The target is a bacterial ferrous iron transporter FeoA-like domain-containing protein: MEIKILKDLKSGDSGKITQIDGGHNMVSRLAALDIRLGSSIKKLSAGVMGGPVTIEVNRTQIAIGFGMARKILVAFEDSSK

The starting binder is an antibody Fv: VH: QVQLVQSGAEVKKPGSSVKVSCKASGGSIRNFGISWVRQAPGQGLEWMGWIILRIERTNYAQKFQGRVIITADESSNTAYMELNSLKSEDTAVYYCAKVTAKKKGTDITIEVTDMDIWGQGTMVTVSS VL: DIVLTQTPLSLPVSLGDQASISCRSSQSLVDFKIDNNLHWYLQKPGQSPKLLIYKVSNRASGVPDRFSGSGSGTDFTLKISRVEAEDLGVYFCSQLGLYLQFTFGAGTKLELK

The predicted pose of the binder on its target:
């Protein structure tokens, strides 16, 4: 199984969330945005270094802070798709 | 060739804790993961958790969440498993195993597959 | 959790027999990037488990070609074309799912009649 930290996904990469390394508050906030274990996500754009990560979840664009993006693992699919 | 050597057998009382070590040789623990698996007498294999240093992550089986702490010290090339609040049903042989966690390409992609090399096991007996 | 059900739990054989062991997963192992991440281990008496076959059908280093694995999705099989004395022991199937959690089947004891 191929995995990558969310912050390291390239623009156009898609995947499913495999682990969220955070406390109850972080998990709850992400779940309210439909970002939970097994959620399908797509990386929309390469941001500036250390800036927010923009993803698409359920046709909604969501910006995730760099600190949270470092704590999310994704089983990913190459952007060539 | 990677080899895993575990600390010796332990006898513990209920309510105490145990910490088992797993020293790797023939390769750095940064280049693979370490998994912990236990086997109660006459029983099957039960996965407890893993640590993968390259991605700075641990993962625990739900049954052990809150009781198990898996750590690693890269400088001594040693992983540890600590199990707290021991009960008699925690009597088992505890194995460490090398998790295949290959870096793919020039990017920070990790492929995780199997447990290819196992330690010799550490018997932990919990009795009054 | 993904549950692996092995059958039979005990398999009495004579040396030279063909043996077949089944592992059935409670969920498909081909969902997304989980590409049949199913493995087989052999534990001989008094020894640690050893990897026998990884990703369904790939023999680990030093494993004889009388061992073969097959299957996809939910149904997986380990076959031994001609059982030798060194093959006796307990066989476990194992998987690594989307949430990076290993699980094991209950084991199949291959033993002499």
């Amino acid at each position: 199984m191929e995995i990558k930290i969310l912050k390291d996904l390239k623009s156009g990469d898609s995947g499913k969330i495999t682990q969220i390394d955070g406390g109850h508050n972080m998990v709850s906030r992400l779940a309210a945005l439909d970002i939970r274990l097994g959620s399908s996500i797509k990386k929309l754009s390469a941001g500036v270094m250390g800036g927010p990560v923009t993803i698409e979840v359920n046709r909604t664009q969501i910006a995730i802070g760099f600190g949270m993006a470092r704590k999310i693992l994704v089983a990913f699919e190459d952007s060539s798709k | 060739q990677v080899q895993l050597v575990q600390s010796g057998a332990e006898v513990k009382k209920p309510g105490s804790s145990v910490k088992v070590s797993c020293k790797a040789s023939g390769g750095s623990i940064r280049n693979f993961g370490i998994s912990w698996v236990r086997q109660a007498p006459g029983q099957g294999l039960e996965w407890m958790g893993w640590i993968i240093l390259r991605i700075e992550r641990t993962n625990y089986a739900q049954k052990f969440q809150g009781r198990v702490i898996i750590t690693a010290d890269e400088s001594s090339n040693t992983a540890y498993m600590e199990l707290n609040s021991l009960k008699s049903e925690d009597t088992a042989v505890y194995y460490c195993a090398k998790v295949t966690a290959k870096k793919k390409g020039t990017d920070i992609t990790i492929e995780v597959t199997d447990m290819d090399i196992w330690g010799q096991g550490t018997m932990v007996t919990v009795s009054s | 959790d993904i549950v692996l059900t092995q059958t039979p739990l005990s398999l009495p054989v004579s040396l030279g027999d063909q043996a077949s062991i089944s592992c059935r997963s409670s969920q498909s192992l081909v969902d997304f990037k989980i590409d049949n991440n199913l493995h087989w281990y052999l534990q001989k008496p008094g020894q640690s488990p050893k990897l026998l076959i990884y990703k369904v059908s790939n023999r680990a280093s030093g494993v004889p070609d009388r061992f073969s694995g097959s299957g996809s999705g939910t149904d997986f099989t380990l076959k031994i074309s001609r059982v030798e004395a060194e093959d006796l022991g307990v066989y476990f199937c194992s998987q690594l799912g989307l949430y990076l959690q290993f699980t094991f089947g209950a084991g199949t004891k291959l033993e002499l009649k």

Binder residues are marked HC (heavy chain) or LC (light chain), and numbering is sequential along each chain. The site is mostly strand. In CDR-H3, HC I110 and V112 pair backbone to backbone with target I3 and M1. The light chain covers the surface around target K16, T18 and F76, while CDR-H2 reaches target Q19 and D21. All structures and binding effects here are computed, not measured.

## Mutant 1: HC I110V

HC I110 hydrogen-bonds to target I3 through the backbone. With valine, predicted affinity is essentially unchanged, and the starting design remains the template. The bond survives, as it does not involve the lost methyl group.

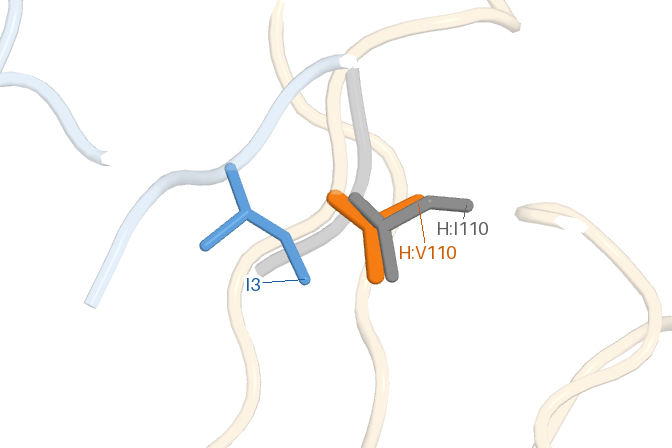
HC I110V, with the old side chain gray, the new one orange and target I3 blue. The close-ups each come from a single predicted structure, whose polar contacts are dashed; the text counts only contacts that most of the models share.

## Mutant 2: HC I55Y/I110H/E111N

HC I55 rests against target L73, HC I110 pairs with target I3, and HC E111 lies against target E2. Predicted affinity decreases. No reliable pose emerges, so the cause is unclear.

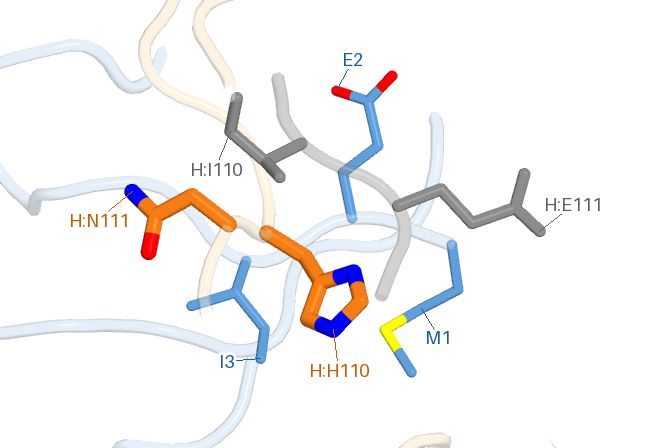
HC I110H/E111N beside target M1, E2 and I3.

## Mutant 3: HC I108G

HC I108, in CDR-H3, leans on target D8 in a helix. The swap is expected to help, and this becomes the template. Glycine only grazes target I3 and K4; LC I34 gains contact with target M1, while HC K104 loses its salt bridge to target E2. Removing a greasy side chain from beside a carboxylate may let the loop settle more comfortably.

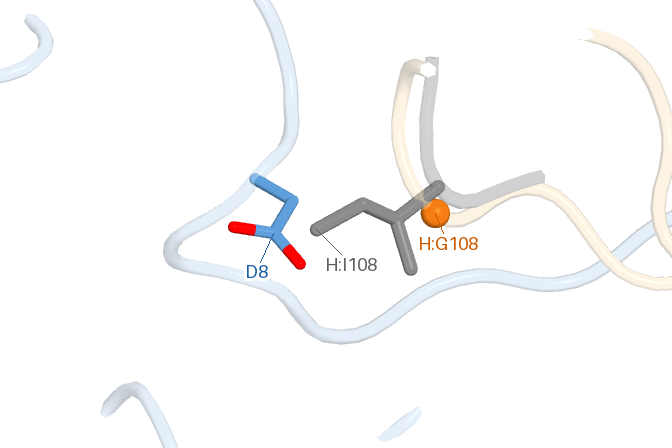
HC I108G beside target D8.

## Mutant 4: HC N59D

HC N59 brushes target Q19. Aspartate is expected to hurt. It stays just as peripheral, while HC R57 gains a hydrogen bond to target Q19 and LC L100 leaves target T18. An unpaired charge at the rim is a possible cost.

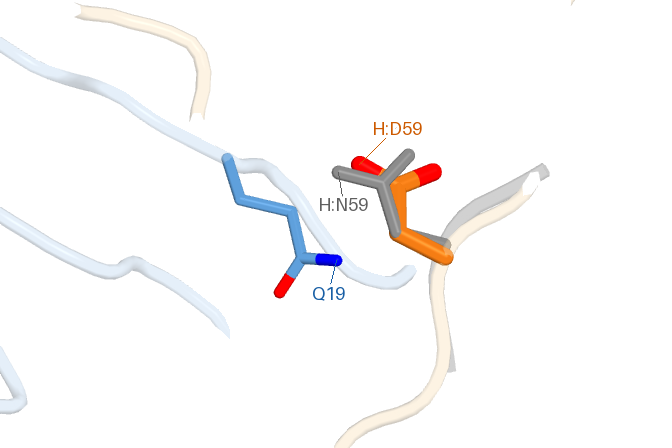
HC N59D next to target Q19.

## Mutant 5: HC W50Y/V112M, LC K33D

HC W50 skims target Q19, HC V112 pairs with target M1 and contacts I3, and LC K33 meets target E77. Predicted affinity decreases sharply, leaving no dependable pose. An acid facing target E77 could be repelled, though the other swaps may matter too.

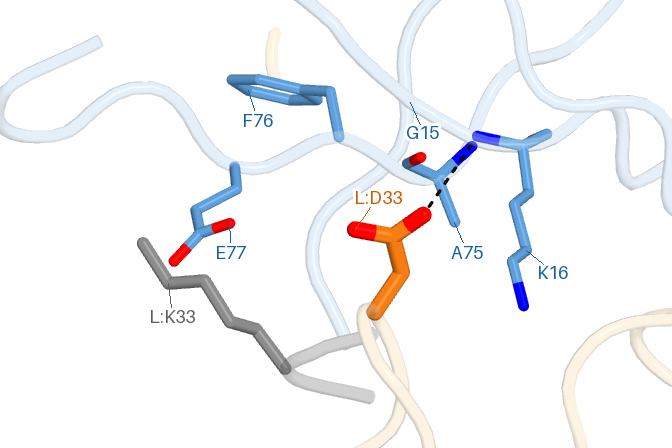
LC K33D near target K16, F76 and E77.

## Mutant 6: HC G108T/T109D, LC G97A

HC T109 sits against target E2 and F76. The glycines make glancing contacts, HC G108 with target I3 and K4, LC G97 with target M1. The combination is expected to hurt badly. Its placement is uncertain, but aspartate near target E2 is one suspect.

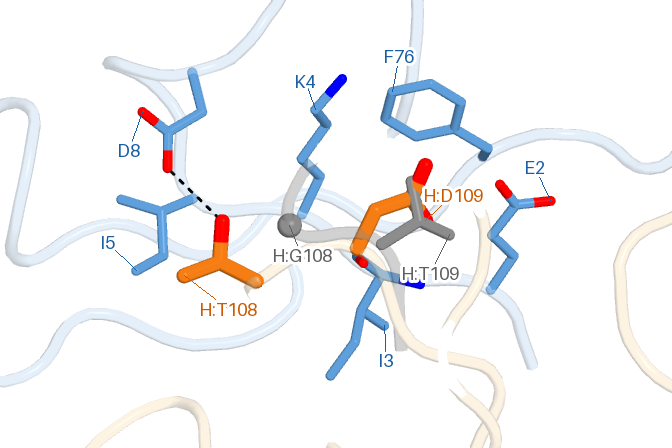
HC G108T/T109D with target E2, K4, D8 and F76.

## Mutant 7: HC W50Q/R57K, LC L98N

HC R57 salt-bridges target D21, contacts K71 and hydrogen-bonds to the R70 backbone. HC W50 grazes target Q19, and LC L98 covers target K16 and T18. There is a large decrease in predicted affinity. Without a trustworthy pose, lost nonpolar packing at LC 98 is only a guess.

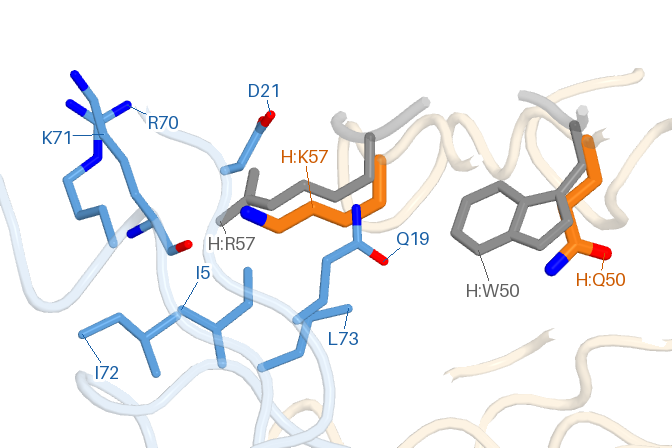
HC W50Q/R57K near target Q19, D21 and R70.

## Mutant 8: HC I52M/R54I, LC I34L

Neither HC residue has a steady partner, while LC I34 touches target M1 and A75. Predicted affinity increases, and all three swaps enter the template. LC L34 keeps only target M1, which LC N37 now also contacts, hydrogen-bonding to its backbone. HC M52 and I54 remain unengaged, and HC I55, R57 and V112 each lose some packing. A better fit around target M1 may contribute, but no swap is isolated.

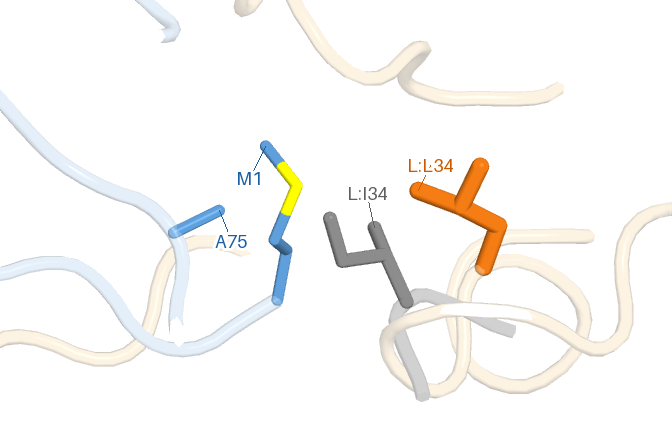
LC I34L with target M1 and A75.

## Mutant 9: HC T109E/I110W, LC L98Y

HC T109 contacts target E2 and F76, HC I110 pairs with target I3, and LC L98 lies over target K16 and T18. These swaps are expected to hurt substantially. No convincing pose results; added bulk and an acid near target E2 are both plausible causes.

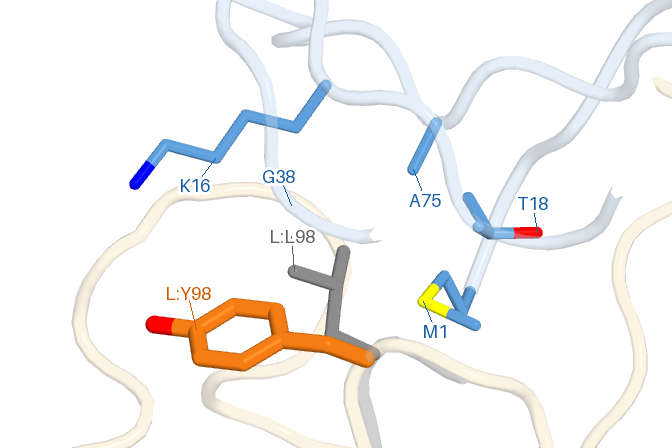
LC L98Y laid onto the template's pose, near target K16 and T18.

## Mutant 10: LC N37T

LC N37 touches target M1 and hydrogen-bonds to its backbone. Predicted affinity holds about level, and the template stays. Threonine keeps the packing without the bond, suggesting that the bond adds little.

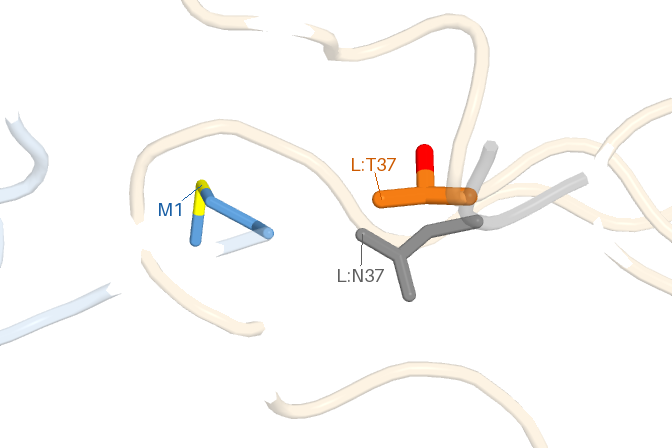
LC N37T beside target M1.

## Mutant 11: HC I110F/V112F, LC Y99G

The two HC residues pair with the target's first strand, and LC Y99 spans target T18, L37 and G38. Predicted affinity decreases steeply. Both backbone bonds persist, and HC F112 adds packing against target I3. LC G99 makes a backbone bond to target T18, but the ring's contacts are gone, which may outweigh the gains.

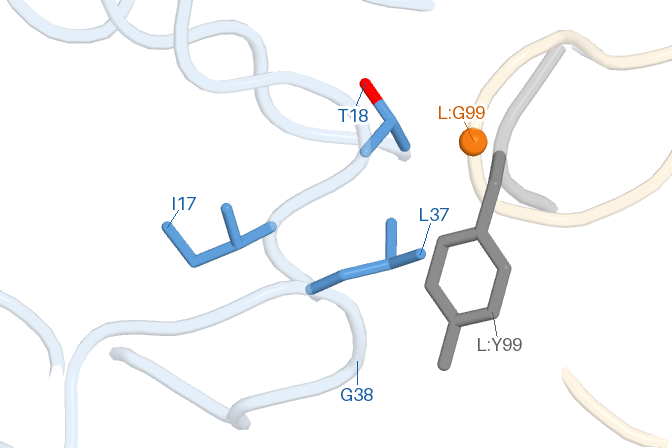
LC Y99G with target T18, L37 and G38.

## Mutant 12: HC V112E, LC F32L/L98Y

HC V112 pairs with target M1, LC F32 lies across target G15, K16 and A75 to E77, and LC L98 meets target K16 and T18. The set is expected to hurt severely, and the complex cannot be placed reliably. Losing the broad ring contact or putting charge beside target M1 could each be costly.

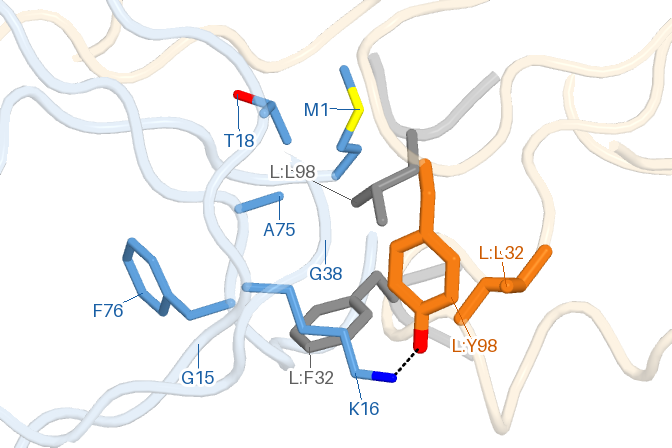
LC F32L/L98Y near target K16, T18, A75 and F76.

## Mutant 13: HC R57K, LC L34Y/G97Y

HC R57 contacts target D21 and L73 and bonds to the R70 backbone. LC L34 rests on target M1, which LC G97 just reaches. Predicted affinity scarcely moves, so the template stands. HC K57 trades the backbone bond for a salt bridge to target D21, and LC Y97 meets target M1 as LC Y34 disengages. Gains and losses may cancel.

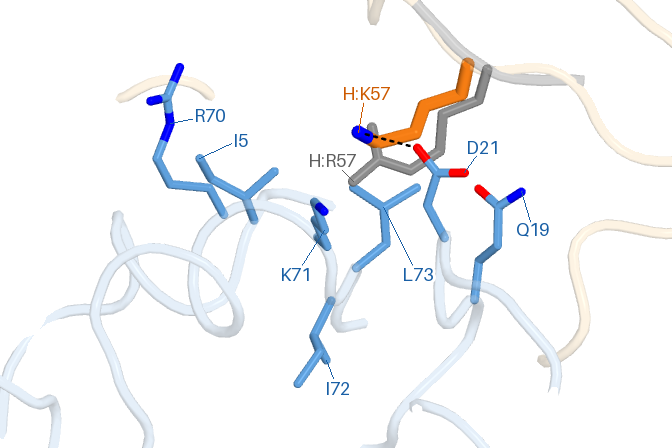
HC R57K with target D21, R70 and L73.

## Mutant 14: HC V99I, LC N37T/Q101T

Of these, only LC N37 steadily engages the target, at M1. Predicted affinity increases, making this the template. LC T37 again keeps the packing without the hydrogen bond, and the other two still lack steady contacts. Since LC N37T alone is neutral, the gain presumably needs one or both companions, but the contacts do not explain it.

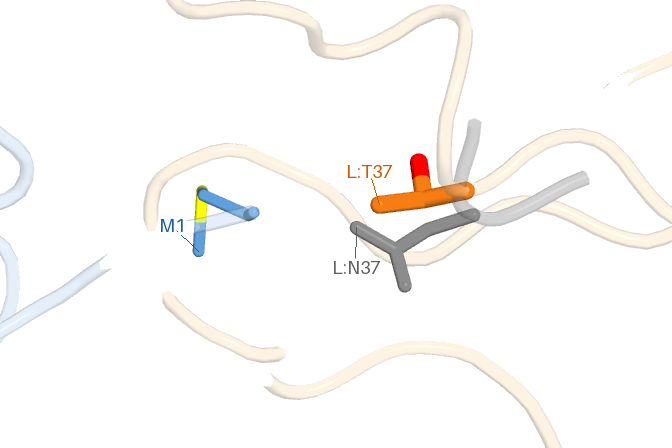
LC N37T against target M1.

## Mutant 15: HC T109N, LC D31E/Y99E

HC T109 touches target E2 and F76, LC D31 sits near the like-charged target E77, and LC Y99 covers target L37 and G38. The swaps are expected to hurt greatly. LC E31 gains a salt bridge to target K16, but HC N109 keeps only target F76, and LC E99 only target L37. Thinner packing and the loss of CDR-H3's salt bridges to target E2 and K4 may be responsible.

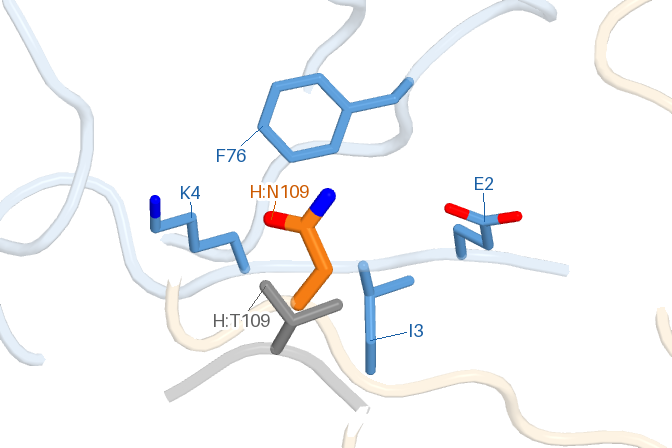
HC T109N near target E2, K4 and F76.

## Mutant 16: HC W50Y/N59T, LC F32E

Both HC residues skim target Q19. LC F32 spans target G15, K16 and A75 to E77, with a backbone hydrogen bond to E77. Predicted affinity decreases markedly. HC Y50 and T59 each hydrogen-bond to target Q19, but LC E32 has no lasting contact. The new polar bonds probably cannot repay the lost aromatic packing.

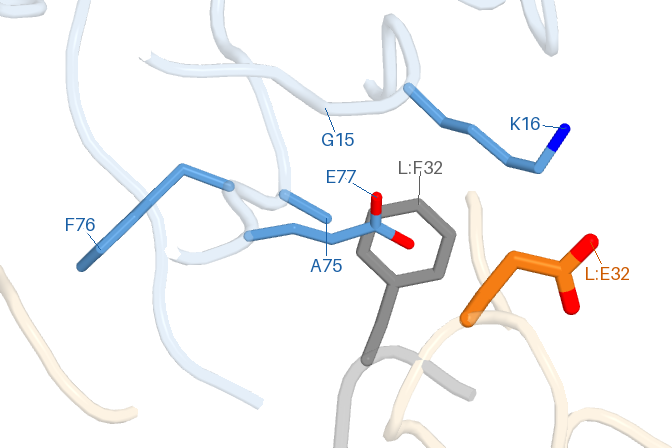
LC F32E with target G15, K16, A75, F76 and E77.

## The resulting design

The best design is mutant 14: VH: QVQLVQSGAEVKKPGSSVKVSCKASGGSIRNFGISWVRQAPGQGLEWMGWIMLIIERTNYAQKFQGRVIITADESSNTAYMELNSLKSEDTAVYYCAKITAKKKGTDGTIEVTDMDIWGQGTMVTVSS VL: DIVLTQTPLSLPVSLGDQASISCRSSQSLVDFKLDNTLHWYLQKPGQSPKLLIYKVSNRASGVPDRFSGSGSGTDFTLKISRVEAEDLGVYFCSQLGLYLTFTFGAGTKLELK

It carries HC I52M/R54I/V99I/I108G and LC I34L/N37T/Q101T. Its predicted affinity is far above the start's, and the modelled interface is moderately confident.

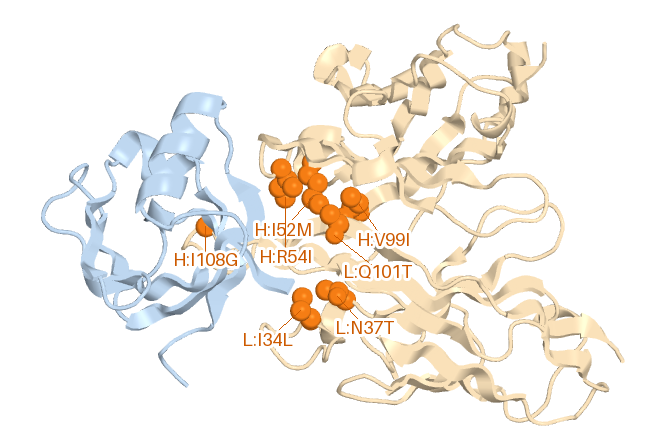
The final complex, target pale blue and binder pale orange, with changed side chains as orange spheres.

## What this target wants

The predictions favor a CDR-H3 that pairs with target M1 and I3 through the backbone, with modest aliphatic side chains at HC 110 and 112 and threonine at HC 109. Glycine at HC 108 is the only swap shown to raise predicted affinity by itself. Around this core, HC K104, D107 and R57 complement target E2, K4 and D21; lysine at HC 57 appears tolerable in one combination.

On the light chain, they favor aromatic rings at LC 32 and 99, leucine at LC 98, and packing around target M1 from LC L34, T37 and L100. Every mutant replacing LC F32, L98 or Y99 fares much worse, though always with other swaps present. The predictions also argue against trading packing for polar bonds and against adding acids: every mutant with an extra carboxylate loses predicted affinity, although only HC N59D tests one alone.